Biochemist: The target is an archaeal ferrous iron transporter FeoA-like domain-containing protein.

Target sequence: MKEKPIPLTQLPTNQRGKIISLDGGQGFKRRLRVMGIKEGQIIKIVTKQPFRGPITIAVFGCQMTLGRGMADKITVEVI

Starting nanobody, numbered sequentially: QVQLVESGGGLVQAEGSLRLSCLVSGDIDDDYLAGWYRQAPGKQREFVARITSDGKATYADSVRGRFTISKDNSKKTLYLQMGSLQPEDTAVYYCRLLSEGTYWGQGTQVTVSS

Backbone model:
């Protein structure tokens, strides 16, 4: 199936995505990699806070919370 | 249980228009991604358009400017307004809903004649 990747913020709660790209400078990418977020990894949306609040994701069975600004710069393919 | 039913497909001449509808039954969360996909004979099913629960639309390059995705929350209906149709748009069109689960409709045939 030919799919179009989406910003992480558009992936619905409970859905999984594969990280395709991180749209930022080297400092942004390094910060994400320390948190375990890099291209090729599978993530799942656990919860989203209302009014563009933080998004909680699961990576490697660990949960972490991202602001919408940071999440908008993570591009995923729906799986 | 969630079900999707497409309608509005048919035969249309080139440069014509059609409006597809997708009726969603069942309970869905407020956080979803709804969209349209299509599959021509012998080809992979491909993305056409999607719309977020807060109304942001995204289109495939091949349909941008000709197709418009929309929704009516009160009627639980997703629409695809297709304009300037060409023979290459001939396909079965599928509605998809990403919510807590992934749901597909059964498809509606669109045939564009020369």
């Amino acid at each position: 199936m030919k799919e179009k990747p989406i910003p992480l913020t558009q992936l619905p709660t409970n859905q999984r995505g594969k990280i395709i790209s991180l749209d930022g400078g080297q400092g942004f990418k390094r910060r994400l990699r320390v948190m375990g977020i890099k291209e090729g990894q599978i993530i799942k949306i656990v919860t989203k806070q209302p009014f563009r609040g933080p998004i909680t994701i699961a990576v490697f069975g660990c949960q972490m919370t991202l602001g919408r600004g940071m999440a908008d710069k993570i591009t995923v393919e729906v799986i | 249980q969630v079900q999707l039913v497409e309608s509005g497909g048919g035969l249309v001449q080139a440069e014509g228009s059609l409006r597809l509808s997708c009726l969603v039954s069942g309970d869905i969360d407020d956080d979803y991604l709804a969209g349209w996909y299509r599959q021509a004979p012998g080809k992979q099913r491909e993305f056409v358009a999607r719309i977020t629960s807060d109304g942001k639309a995204t289109y495939a390059d091949s349909v941008r400017g000709r197709f418009t995705i929309s929704k009516d929350n009160s009627k639980k209906t997703l629409y695809l307004q297709m304009g300037s149709l060409q023979p290459e748009d001939t396909a079965v069109y599928y509605c998809r809903l990403l919510s807590e689960g992934t749901y597909w409709g059964q498809g509606t045939q669109v045939t564009v004649s020369s």

Structural biologist: All structures and binding effects here are model predictions, so experiments might show something different.

Biochemist: The first design is D31F/E100Y. In the binder's CDR1, Asp31 packs against target Pro12 and Lys48, hydrogen-bonds to Thr13 and forms a salt bridge with Lys48. Glu100 in CDR3 only grazes target residues 13 to 15. Is binding lost?

Structural biologist: Yes, predicted binding declines sharply, and no reliable pose emerges. Phenylalanine cannot supply aspartate's polar interactions, though either substitution could be responsible.

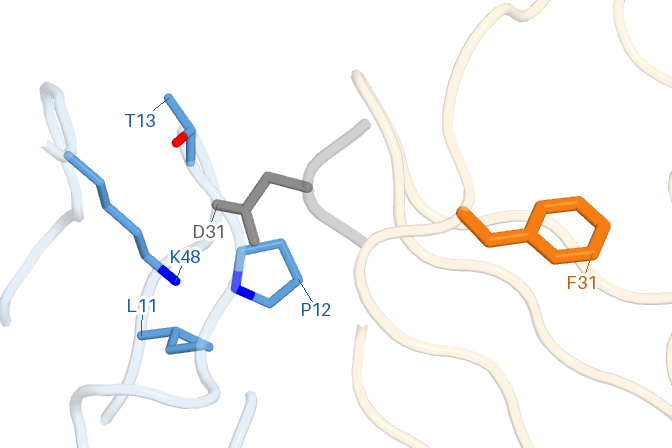
D31F overlaid on the parent's pose near target Pro12, Thr13 and Lys48, with the old side chain gray, the new one orange and target residues blue. Here and below, any dashes link polar atoms that lie close in one sampled model; a bond that most other predictions lack is treated as absent in the text.

Biochemist: D31N/Y59R changes Asp31 along with CDR2's Tyr59, which brushes target Lys4. Does it reduce the binder's hold?

Structural biologist: Yes, the modelled hold is reduced. Asn31 hydrogen-bonds to target Thr13 but loses the salt bridge and packing, while Arg59 stays peripheral. The missing negative charge is a plausible cause.

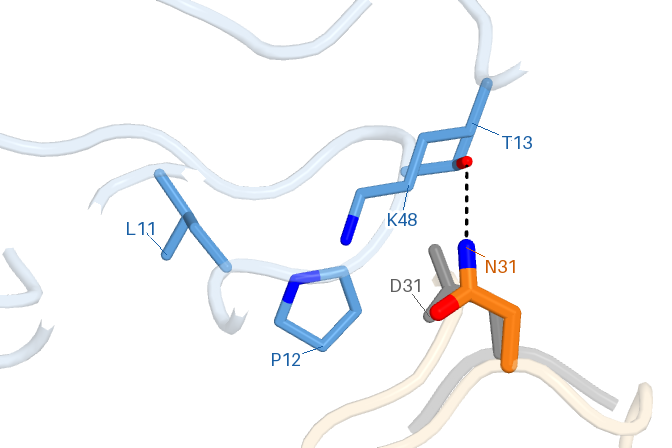
D31N beside target Pro12, Thr13 and Lys48.

Biochemist: Arg50 in CDR2 hydrogen-bonds to the backbone of target Lys4 and Pro5 and rests against Ile6. Thr102 in CDR3 hydrogen-bonds to target Gln15. Does R50Q/T102S make a better or worse binder?

Structural biologist: A worse one, by prediction. Gln50 bonds to target Gln10 instead, Ser102 hardly reaches Gln15, and some packing elsewhere disappears. I can't separate the two effects.

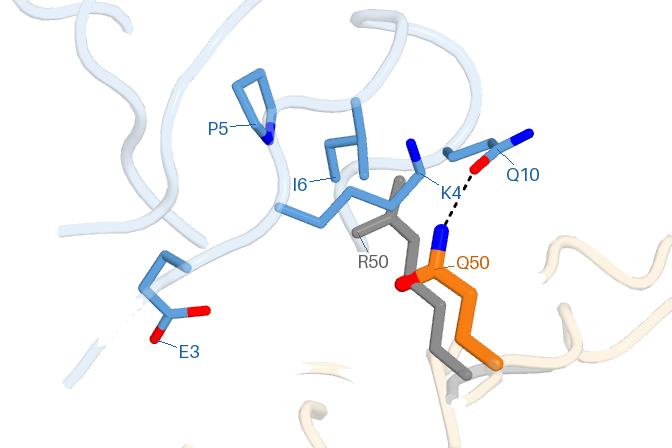
R50Q near target Glu3, Lys4, Pro5, Ile6 and Gln10.

Biochemist: Is binding lost with D31N alone, replacing the partner of target Thr13 and Lys48?

Structural biologist: Yes, computed binding falls steeply. Asn31 only skims its neighbours, and new salt bridges to target Glu3 and Lys4 elsewhere don't compensate. Asparagine is nearly aspartate's shape, which suggests the charge anchors this loop.

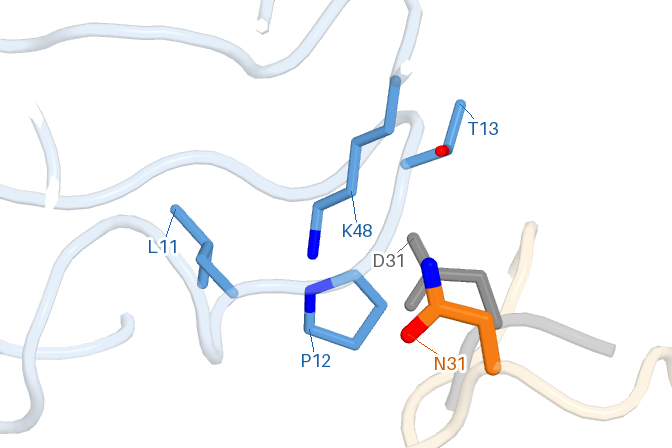
D31N with target Leu11, Pro12, Thr13 and Lys48.

Biochemist: D31V/T102S alters the binder's links to target Thr13, Lys48 and Gln15. Does the hold weaken?

Structural biologist: Yes, the predicted hold is far weaker, without a dependable pose. Valine offers target Lys48 no charge, and Ser102 may contribute to the loss.

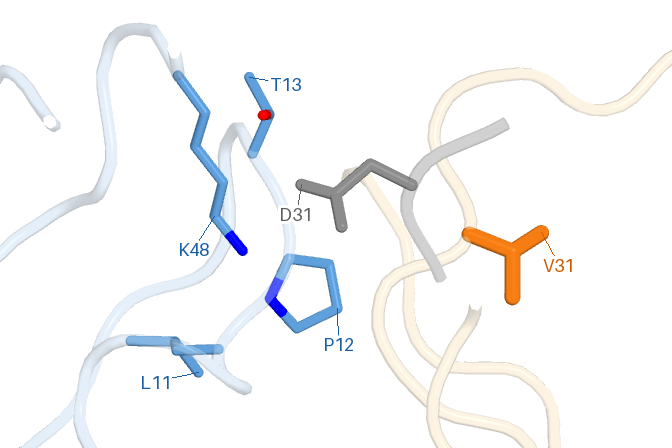
D31V overlaid on the parent's pose near target Pro12, Thr13 and Lys48.

Biochemist: CDR2's Lys56 has no steady target contact, and Glu100 lies loosely by target Thr13, Asn14 and Gln15. Is K56S/E100L better or worse?

Structural biologist: Better in the model, so it becomes the parent sequence. Leu100 gains a backbone hydrogen bond to target Asn14, and Ser56 brushes Gln10. Leucine may seat CDR3 more snugly, but either substitution could explain the gain.

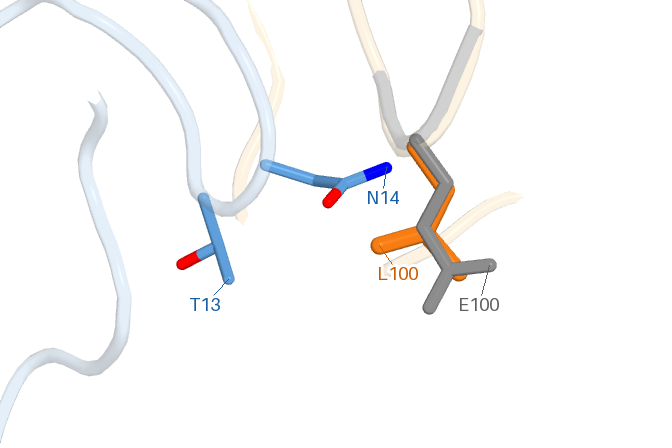
E100L beside target Thr13 and Asn14.

Biochemist: In this parent, Arg50 contacts target Lys4, Pro5 and Ile6 and forms a salt bridge with Glu3. Its CDR2 neighbour Ala57 has no lasting contact. Is binding lost with R50Q/A57I?

Structural biologist: No, predicted binding is gained, and both substitutions carry forward. Gln50 only skims target Ile6 and Gln10, and Ile57 makes no steady contact, so the contacts don't explain it. R50Q fared differently with T102S in the starting sequence, so context seems to matter.

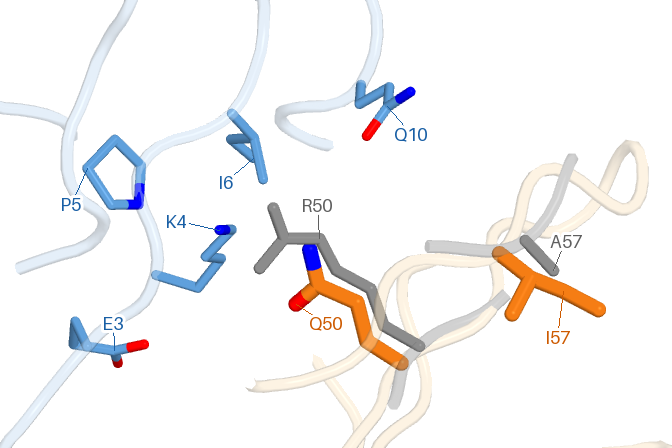
R50Q/A57I with target Glu3, Lys4, Pro5, Ile6 and Gln10.

Biochemist: D29S/D31N removes two CDR1 charges. Asp29 has no stable target contact, while Asp31 still engages Pro12, Thr13 and Lys48. Is the hold reduced?

Structural biologist: Yes, greatly, in the prediction. Asn31 keeps the packing and bonds to target Thr13, and Ser29 stays clear. However, the salt bridge goes, as does Leu100's bond to target Asn14. That again points to charge.

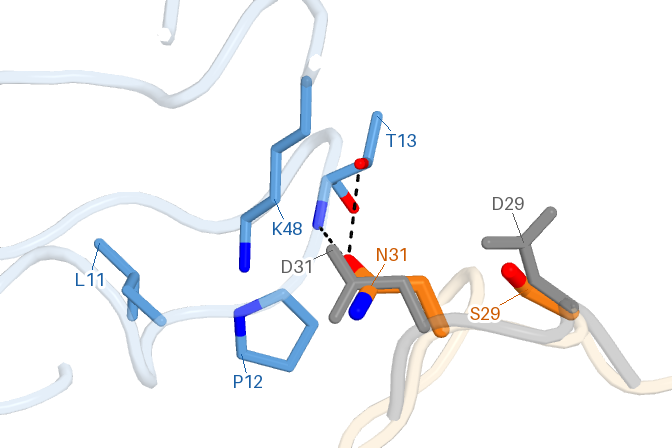
D29S/D31N with target Pro12, Thr13 and Lys48.

Biochemist: Ser56 brushes target Gln10, and Leu100's backbone bonds to target Asn14. Does S56R/L100G make a better or worse binder?

Structural biologist: A worse one, as computed. Arg56 sits near the target's like-charged Arg52, and Gly100 loses the bond, merely grazing Gln15. Repulsion, a floppier loop or both could account for it.

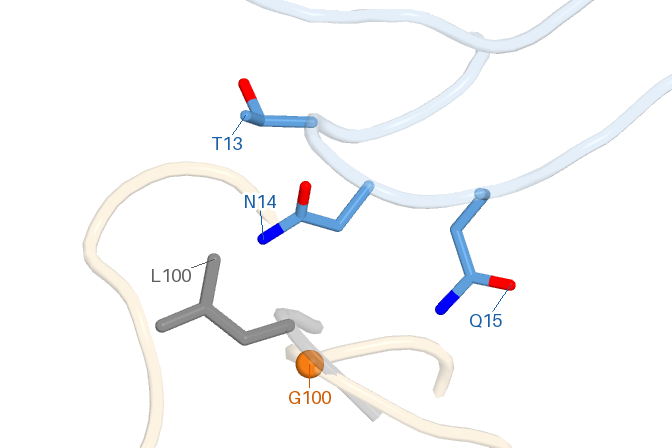
L100G beside target Thr13, Asn14 and Gln15.

Biochemist: Is binding lost with D31N alone in the current parent, where Asp31 meets target Pro12, Thr13 and Lys48?

Structural biologist: Yes, modelled binding declines. Asn31 retains the packing and hydrogen-bonds to target Thr13 and even Lys48. A neutral hydrogen bond apparently cannot replace the salt bridge.

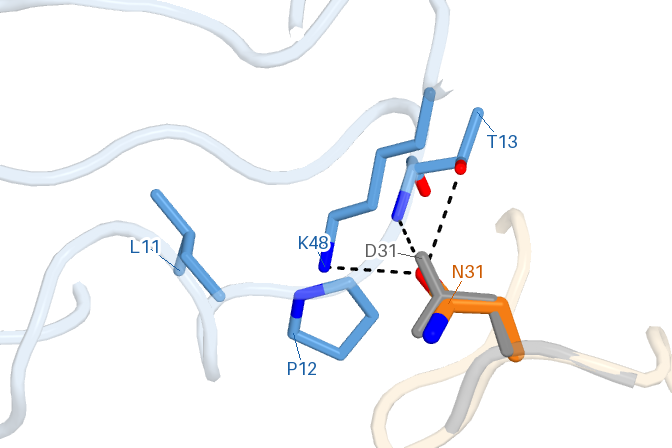
D31N near target Leu11, Pro12, Thr13 and Lys48.

Biochemist: Tyr32 in CDR1 lightly touches target Pro12, and Gly101 in CDR3 bonds through its backbone to target Gln15. Does Y32R/G101A loosen the hold?

Structural biologist: Yes, the expected hold drops sharply, with no trustworthy pose. Arginine adds positive charge beside Asp31, and alanine may restrict a backbone shape that glycine allows. Either could be the cause.

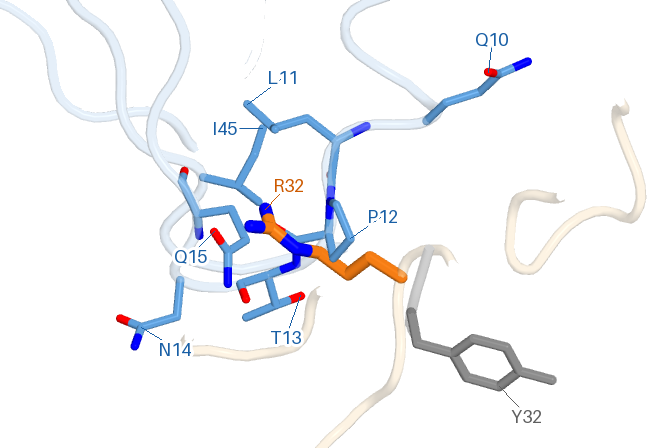
Y32R overlaid on the parent's pose near target Pro12, Thr13, Asn14 and Gln15.

Biochemist: Y32F/T58I changes that same tyrosine by target Pro12, plus CDR2's Thr58, which lies against target Lys4. Better or worse?

Structural biologist: Neither; predicted binding stays comparable, and the parent sequence stands. Phe32 and Ile58 make the same contacts as before, suggesting that neither hydroxyl is essential.

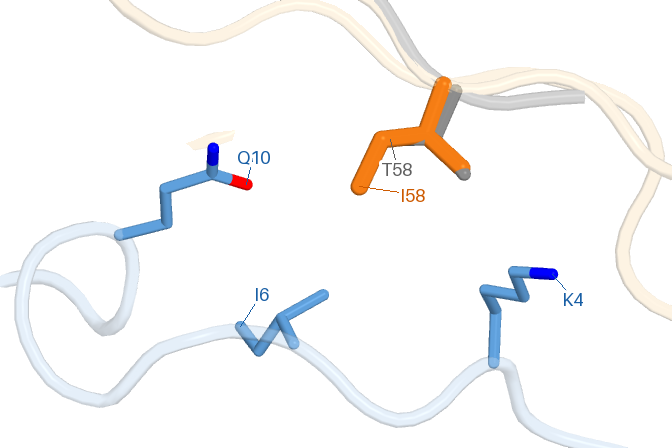
T58I near target Lys4, Ile6 and Gln10.

Biochemist: CDR1's Leu33 rests on target Pro12, and CDR3's Leu98 nestles against Pro12, Gln15 and Val78. Is binding lost with L33H/L98I?

Structural biologist: Yes, computed binding declines heavily, and the pose is uncertain. Histidine is more polar and isoleucine branches nearer the backbone, so either might spoil the fit around the target's proline.

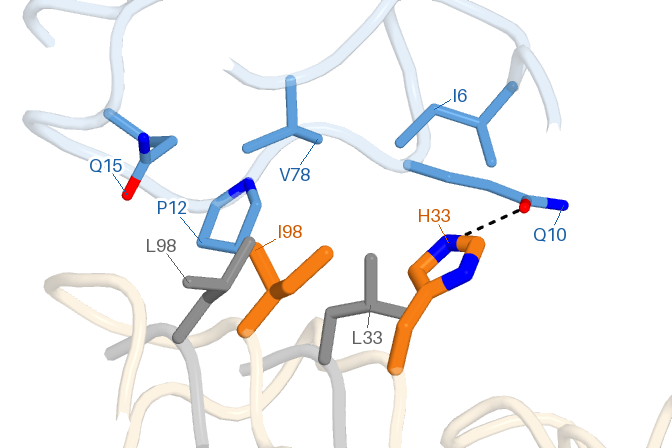
L33H/L98I with target Ile6, Gln10, Pro12, Gln15 and Val78.

Biochemist: Does L98K alone, at that contact with target Pro12, Gln15 and Val78, reduce the hold?

Structural biologist: Yes, the predicted hold is much reduced, and the model finds no convincing pose. Lysine probably pays a heavy price for bringing charge into a largely nonpolar contact.

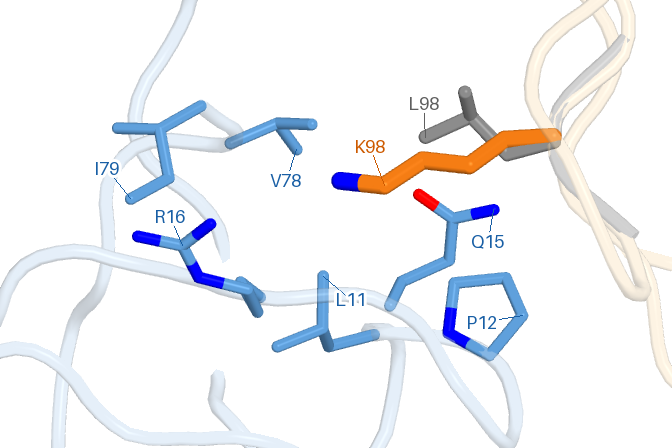
L98K overlaid on the parent's pose near target Pro12, Gln15, Arg16 and Val78.

Biochemist: L33S/Q50F replaces the leucine on target Pro12 and the glutamine skimming target Ile6 and Gln10. Is that a better or worse binder?

Structural biologist: Far worse by prediction, with no reliable placement. Serine would give up nonpolar packing, and phenylalanine might crowd the interface, but their effects aren't separable.

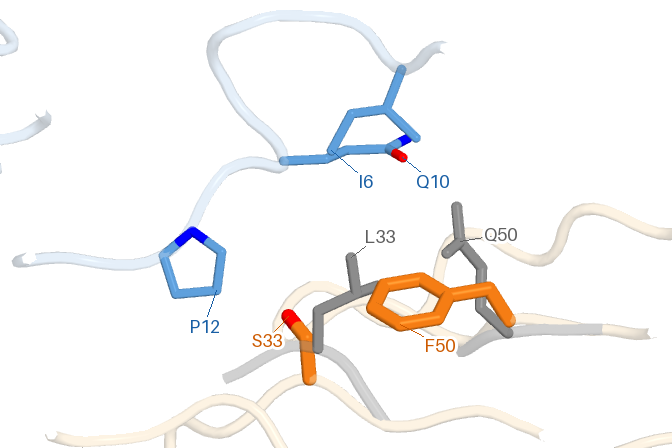
L33S/Q50F overlaid on the parent's pose near target Ile6, Gln10 and Pro12.

Biochemist: Is binding lost with Y32I/G101Y, changing the light touch on target Pro12 and the glycine bonded to target Gln15?

Structural biologist: Yes, modelled binding drops greatly, again without a credible pose. The binder may need an aromatic ring at 32, glycine at 101, or both.

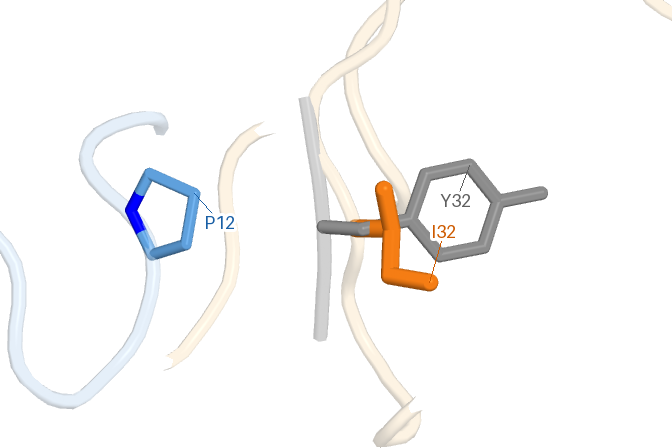
Y32I overlaid on the parent's pose beside target Pro12.

Biochemist: Thr58 packs against target Lys4. Does T58D reduce the hold?

Structural biologist: No, the predicted hold becomes firmer, and this design becomes the parent sequence. Asp58 forms a salt bridge with target Lys4. Isoleucine, tried alongside Y32F, only preserved the packing, so the complementary charge probably brings the gain.

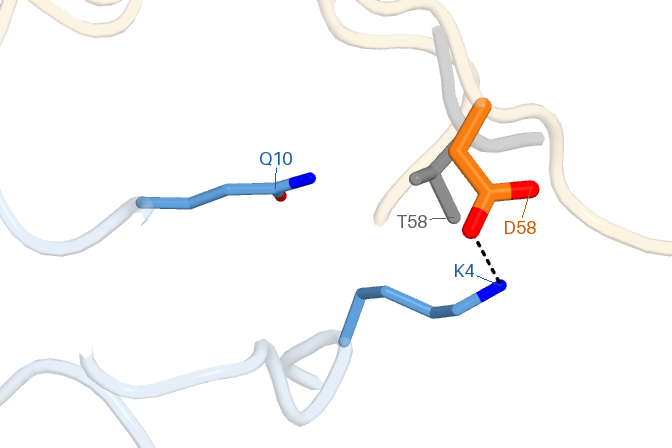
T58D near target Lys4 and Gln10.

Biochemist: Which design is best overall?

Structural biologist: That one, carrying R50Q/K56S/A57I/T58D/E100L. It is predicted to bind far better than the start, with a confidently modelled interface.

Final sequence: QVQLVESGGGLVQAEGSLRLSCLVSGDIDDDYLAGWYRQAPGKQREFVAQITSDGSIDYADSVRGRFTISKDNSKKTLYLQMGSLQPEDTAVYYCRLLSLGTYWGQGTQVTVSS

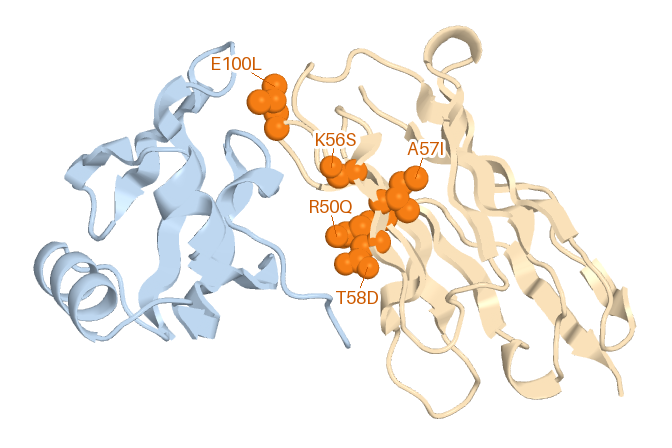
The final complex, with the target pale blue, the binder pale orange and side chains that differ from the start as orange spheres.

Biochemist: What does this target want from a binder?

Structural biologist: The predictions favor acidic side chains facing its lysines: Asp31 for Lys48 and Asp58 for Lys4. They also favor nonpolar packing around its Pro12, supplied by the binder's Leu98 and Leu33. Asp31, Asp58 and Leu98 have the clearest support, since each position was changed alone.

In CDR3, the favored arrangement has Leu100 and Gly101 bonding through their backbones to target Asn14 and Gln15, with Thr102 also bonding to Gln15. The binder's Tyr37, Arg45, Glu46, Phe47 and Trp104 cradle the target's N-terminus, and Arg96 pairs with target Glu3, though none of these was varied.

The predictions argue against neutralizing binder position 31 or putting lysine at 98. More tentatively, from paired substitutions, they disfavor polar residues at 33, nonaromatic ones at 32, arginine at 56 and anything larger than glycine at 101.